Interviewer: The starting design is a 79-residue minibinder against an archaeal PAC2 family protein.

The target's sequence is: MWQKLEVHHAGALKKPALLVSLSTSIPQYRALYSQARELASYMMKKMKFVPLASLYSSALSPEVAVREDGTVSLVVNQFHLHRGKRDIVLFGGDSSPLDDQYEFSDAVLTYARRLGVGEVYSIGARWTEAPLSPDQTPAVLGFATDLVGVNELKSHGVELIKDEPAPFFASMVVGLAKGYAMRGYKVSVNHGEPLPHPRSVARMLEVLSKMVGFEIDLDELQAPRGPSPMKPPDEGSIYH

The binder starts as: MTKAFEELLKISNETIVRRAVEFKVGDEAKLVENLKFKVLKQDEWQKIIRIRFKFKGKPIQLLVVLEPDGEVTIKEKKQ

Modelled complex:
Amino acid sequence: MWQKLEVHHAGALKKPALLVSLSTSIPQYRALYSQARELASYMMKKMKFVPLASLYSSALSPEVAVREDGTVSLVVNQFHLHRGKRDIVLFGGDSSPLDDQYEFSDAVLTYARRLGVGEVYSIGARWTEAPLSPDQTPAVLGFATDLVGVNELKSHGVELIKDEPAPFFASMVVGLAKGYAMRGYKVSVNHGEPLPHPRSVARMLEVLSKMVGFEIDLDELQAPRGPSPMKPPDEGSIYH
Amino acid sequence: MTKAFEELLKISNETIVRRAVEFKVGDEAKLVENLKFKVLKQDEWQKIIRIRFKFKGKPIQLLVVLEPDGEVTIKEKKQ
């Protein structure tokens, strides 16, 4: 296992929380959409974040990006910092580990522990076969490391995910958090159909901003998308 | 397999393909030509659909990845 943490910002953080927003990487492909990416992008747009650290790891895709000027860069995940009443550390990107997920999670949580992070929030989404109309409010679902966390989820209207396995990095980082003296939360929005649901990012941020304790302007998320065929698919709409 | 992933697998490939194409090209989906797709992988942990089409004279290749936690992600082939 080869890993390198490059720190860009030094200084004490104020009651920091970690938000984790990664999607699975696939060699030779770049991320175009995930719910986690949409949420992180909106936060970056509306809240001031500065670079905090970069994590390089052999658990990530073994490739370089060659730029138009012939220079190269490695696959990397970024920690960004928002200063506020409570500092927010956003760990985001489209480079979820392919292998060595325990070791990758250890690197993330060890660094978060050094920063003084006491809570980690892993962000996701769940699709359902039942369509959501554009005016329905998507459900938010989750689980936590302990009953205090479960009660916190319930107090914010989050439905519990129960009695099922929760695999891979997005769940592993939560499952390991207690071993680093942190409370972990998985927070997922019911994605529904169509993709994306116009209220999903707003609903997630309504829940997260209250649970974590930050303010964010959601007015742009209320703008209607065009007359998209966001209905459940039927065969008349598909080209072959 | 998780309950979330089981629910994802109930969604037809045609639905998934249409939504991914619409996400990439927006309201201009009628301009899509030569649309084809193939399921590259389907097991208890993941489903991957490759989508190929031509849009405004340019070939586009997407992957849709159905994740084990119930999320759908869309990737685009680098040049």

How does it sit?

Designer: Every structure and outcome here is computed rather than measured. The binder's fourth strand makes backbone hydrogen bonds with two stretches of the target, one at A125 and W127, the other at R30, L32 and Y33. Its first two helices lie against target W127 and the loop around L195, its third strand meets target T24, I26 and Y29, and its loops cover target P167 and F168.

Interviewer: Binder L62, in the third strand, only grazes target Y29 and L32. In which direction does L62K shift affinity?

Designer: Downward; predicted affinity drops sharply, so the start remains the running best. The mutant has no reliable placement on the target. Such slight contacts don't explain the loss, but the leucine may support the binder's own core, where a charge would be costly.

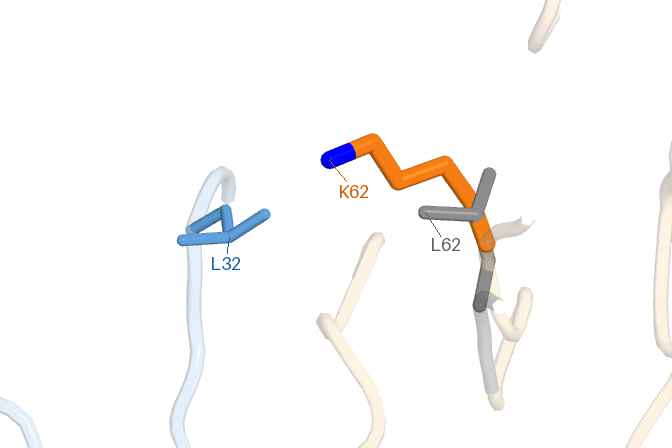
Binder edit L62K beside target L32, with the old side chain gray, the new one orange and target residues blue. Only one of the repeated predictions is pictured each time, with dashes for its possible hydrogen bonds; the description keeps to bonds found in a majority of the models.

Interviewer: In the same strand, binder E67 hydrogen-bonds to target T24. Does E67A raise, lower or preserve binding?

Designer: It lowers predicted binding and is set aside. Alanine makes no consistent contact with the target, and its methyl group cannot accept a hydrogen bond, which probably accounts for the decline.

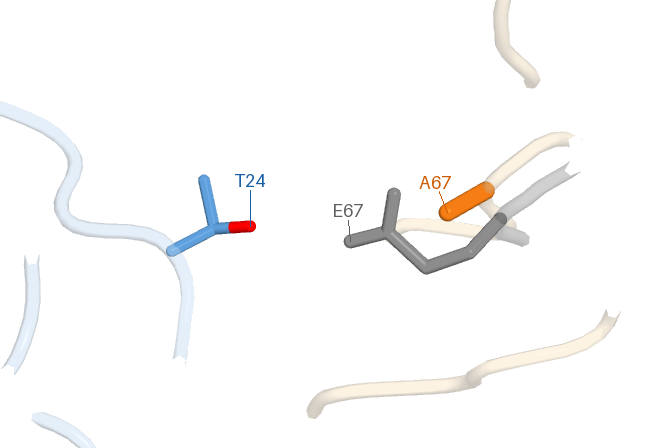
Binder edit E67A beside target T24.

Interviewer: Binder G70, in the fourth strand, pairs its backbone with that of target W127. Does G70D hurt binding?

Designer: Yes, it is predicted to hurt badly, and glycine stays. No dependable bound structure emerges. Where two backbones come this close, there may be no room for aspartate, or the chain may need a conformation that only glycine adopts easily.

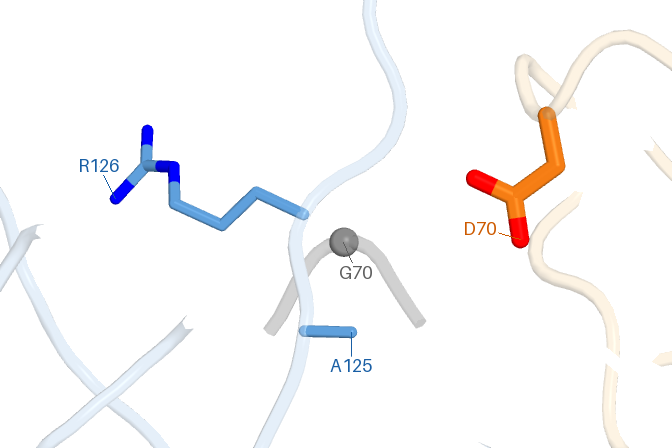
Binder edit G70D, overlaid on the earlier design's pose, near target A125 and R126.

Interviewer: Binder R19, in the second helix, rests against target P194 and L195. Is binding weaker or stronger with R19I?

Designer: Much weaker in the prediction, so arginine is retained. How this mutant would sit is uncertain. Isoleucine is short, branched and uncharged, so I suspect the position needs arginine's reach and polar tip.

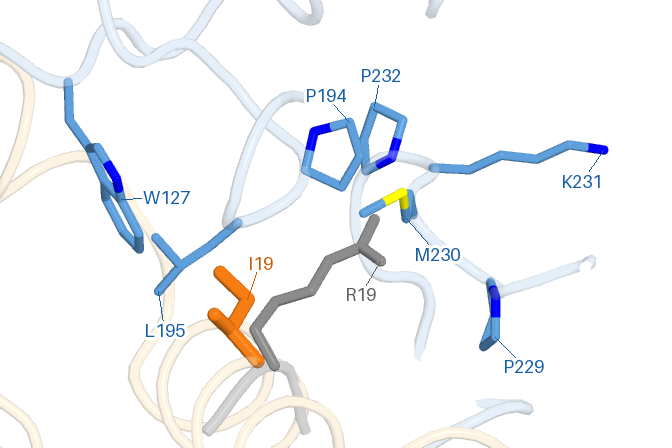
Binder edit R19I, overlaid on the earlier design's pose, with target residues including W127, P194 and L195.

Interviewer: Binder Q61, in the third strand, hydrogen-bonds to target Y29. What does Q61E do to the strength of the complex?

Designer: It strengthens the modelled complex, and this mutant becomes the running best. Glutamate keeps the hydrogen bond and also lies against target Y29. The two side chains are similar in size, but a carboxylate may be the better partner for a tyrosine hydroxyl.

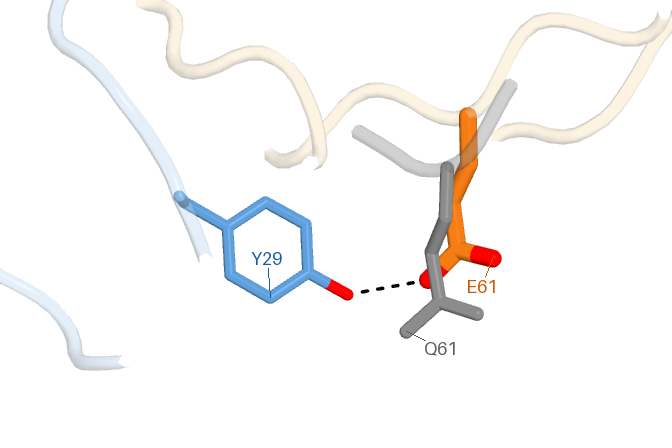
Binder edit Q61E beside target Y29.

Interviewer: Binder I16, in the second helix, touches target W127 in the starting design but has no consistent contact in the running best. Which way does I16M move affinity?

Designer: Upward; affinity is expected to rise, and I16M is carried forward with Q61E. Methionine reaches target W127, plausibly because its longer, flexible chain can settle against the ring. Elsewhere, binder I74 gains contact with target W127, binder V65 meets target I26, and binder K3 adds a backbone hydrogen bond to target E164. Binder R19, E71 and E76 each lose some packing, so the benefit may involve a wider adjustment.

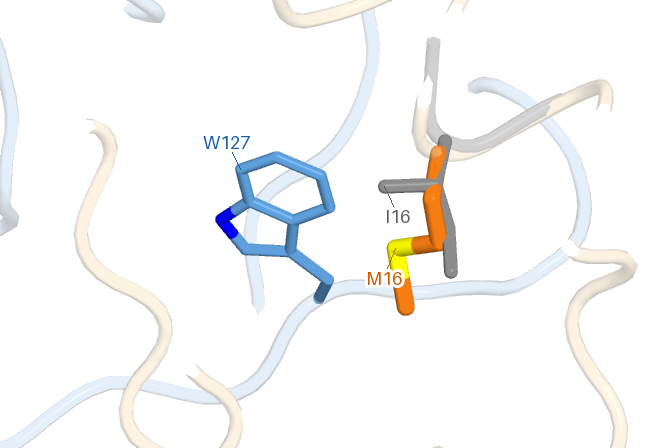
Binder edit I16M beside target W127.

Interviewer: Binder E71, in the fourth strand, hydrogen-bonds to the backbone of target A125 through both its backbone and its side chain. Is binding raised, lowered or preserved by E71W?

Designer: Predicted binding is greatly lowered, and the edit is dropped. Tryptophan presses against target Q35, A36, I123, G124 and A125, but the hydrogen bonds disappear, and binder T2, K3 and I11 lose contacts too. The bulky ring probably pries the paired backbones apart, a cost that extra packing does not repay.

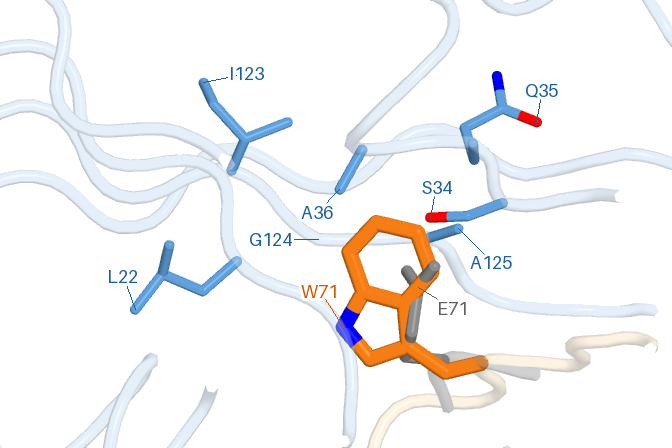
Binder edit E71W among target residues including Q35, A36, I123, G124 and A125.

Interviewer: Further along that strand, binder K75 hydrogen-bonds to the backbone of target T24 and touches target I26, Y29 and R30. Does K75L hurt binding?

Designer: No, it is predicted to help, and it joins Q61E and I16M in the running best. Leucine gives up the hydrogen bond, keeps the other contacts and adds target A31, while binder T73 now touches target T24. This patch seems to suit a compact hydrophobic side chain better than a long charged one.

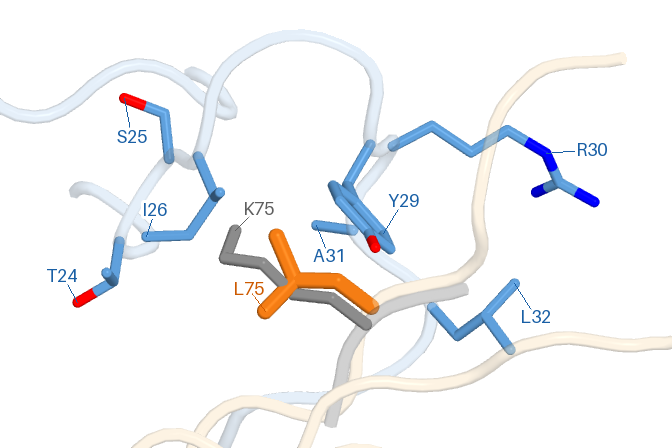
Binder edit K75L among target residues including T24, I26, Y29, R30 and A31.

Interviewer: Binder A29 lies in a loop and just brushes target I238. Weaker or stronger with A29I?

Designer: Far weaker, by prediction, so alanine stays. The mutant cannot be placed with confidence, and that faint contact offers little explanation. A larger, branched residue might crowd the binder's own loop.

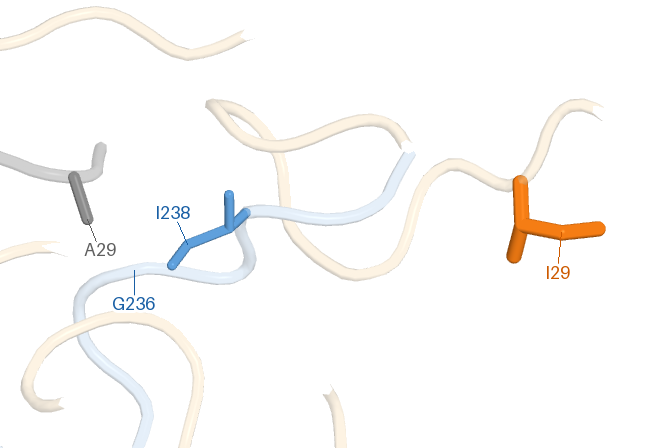
Binder edit A29I, overlaid on the earlier design's pose, near target G236 and I238.

Interviewer: Binder G70 still pairs with the backbone of target W127. What does G70Y do to the complex?

Designer: It severely weakens the computed complex and is not kept. Again there is no trustworthy bound arrangement. Since an acid and an aromatic residue both fare poorly, the likely requirement is glycine's small size or backbone freedom.

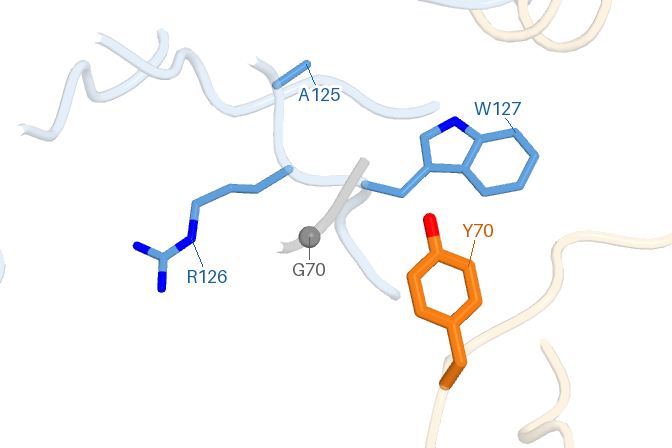
Binder edit G70Y, overlaid on the earlier design's pose, near target A125, R126 and W127.

Interviewer: Binder R18, in the second helix, forms a salt bridge with target E193, and meets target Y239 through packing and a backbone hydrogen bond. Where does R18S send affinity?

Designer: Steeply downward in the prediction, leaving the running best as it is. Serine holds no lasting contact with the target. It is presumably too short to reach the tyrosine, and it has no charge to pair with the glutamate.

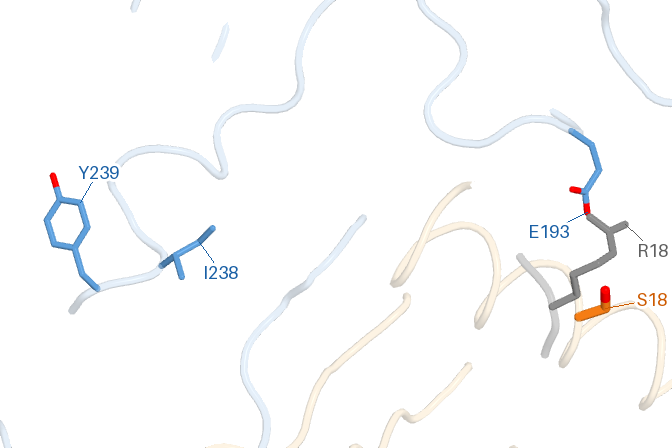
Binder edit R18S near target E193, I238 and Y239.

Interviewer: Binder L62 now skims only target L32. Does L62F raise, lower or preserve binding?

Designer: It roughly preserves predicted binding, so the running best keeps leucine. Phenylalanine sits against target L32, and a hydrogen bond from binder E71 moves from the backbone of target A125 to that of A36. Taken with L62K, this suggests that being hydrophobic matters more here than exact shape.

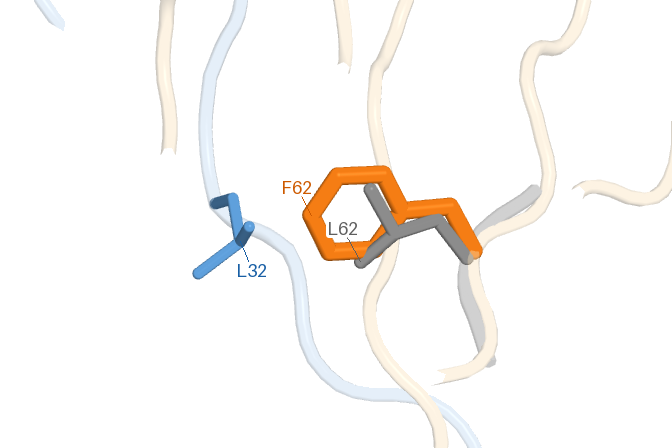
Binder edit L62F beside target L32.

Interviewer: Binder E33, in a loop, makes glancing contact with target H240. Does E33W hurt binding?

Designer: No, expected binding is essentially unchanged, and the edit is not adopted. Tryptophan finds no stable partner on the target, though a few contacts shift elsewhere. The position probably lies too far toward the rim to contribute much.

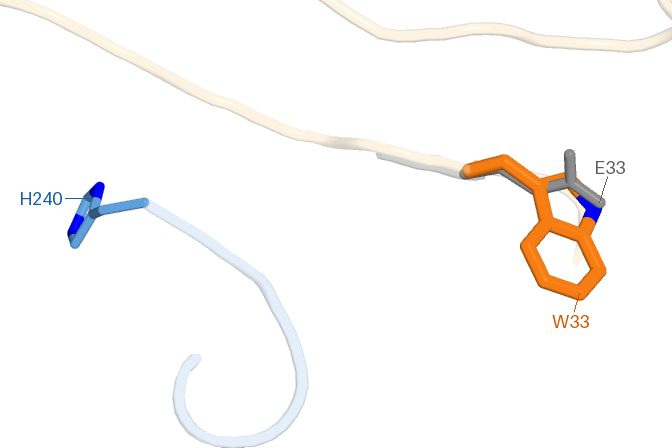
Binder edit E33W near target H240.

Interviewer: In the running best, binder R19 lies against target W127 and E193, forms a salt bridge with the latter, and hydrogen-bonds to the backbone of target T128 and E129. Weaker or stronger with R19K?

Designer: Weaker, as modelled, so arginine stays. Lysine keeps the salt bridge and touches target L195, but loses the hydrogen bonds and the contact with target W127. Among other shifts, binder I11 parts from target T128 and E129. Charge appears to do only part of the job, since arginine's flat guanidinium group can donate hydrogen bonds across a wider span. That fits the larger drop with isoleucine, which offers neither feature, although that edit is made on the starting design.

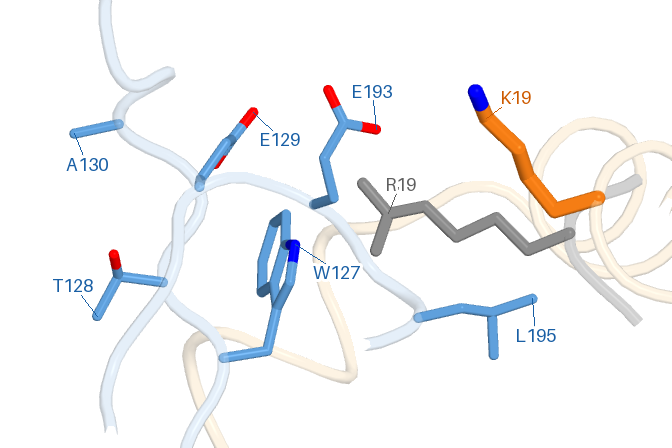
Binder edit R19K among target residues including W127, T128, E129, E193 and L195.

Interviewer: Binder W45, in a loop, covers target P167 and F168. What does W45Y do to the strength of the complex?

Designer: Nothing notable is predicted, and tryptophan remains. Tyrosine keeps the contact with target F168 but not P167, while binder E71 picks up packing against target Q35. A smaller aromatic ring seems sufficient.

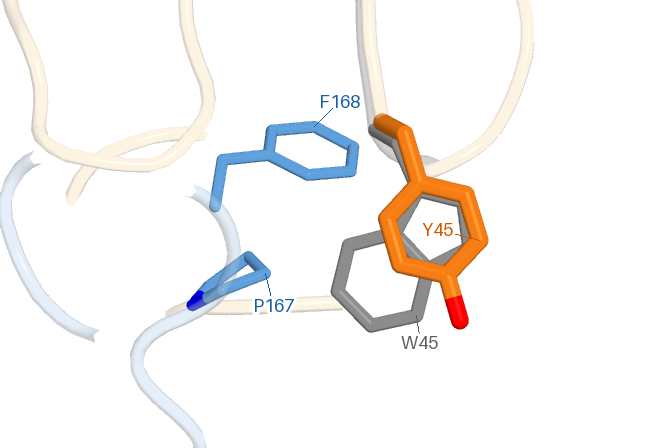
Binder edit W45Y beside target P167 and F168.

Interviewer: Which design comes out best overall?

Designer: The one carrying Q61E, I16M and K75L. Its predicted binding is far better than the start's, and its interface is modelled with confidence.

Its sequence is: MTKAFEELLKISNETMVRRAVEFKVGDEAKLVENLKFKVLKQDEWQKIIRIRFKFKGKPIELLVVLEPDGEVTILEKKQ

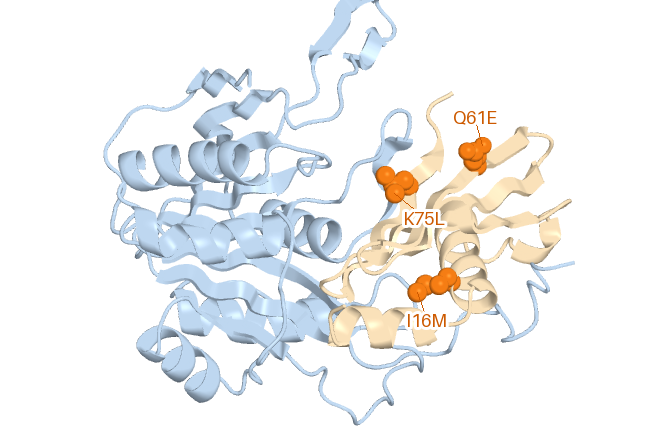
The whole final complex, with the target pale blue, the binder pale orange and the changed binder side chains M16, E61 and L75 as orange spheres.

Interviewer: What does this target want from a binder?

Designer: The predictions favor a strand that pairs closely with the target's backbone, with glycine at binder position 70 and glutamate rather than a bulky ring at 71. They favor hydrophobic side chains nearby: binder M16 against target W127, and binder L75 against target I26, Y29, R30 and A31. Among polar contacts, they prefer glutamates at binder 61 and 67 for target Y29 and T24, and arginines at binder 18 and 19, which pair with target E193 while reaching other partners.

There is some latitude in the binder, with leucine or phenylalanine at 62, tryptophan or tyrosine at 45, and glutamate or tryptophan at 33. The predictions argue against lysine at 62, added bulk at 29, 70 or 71, trimming the side chain at 18 or 67, and replacing the arginine at 19, even with another positive residue.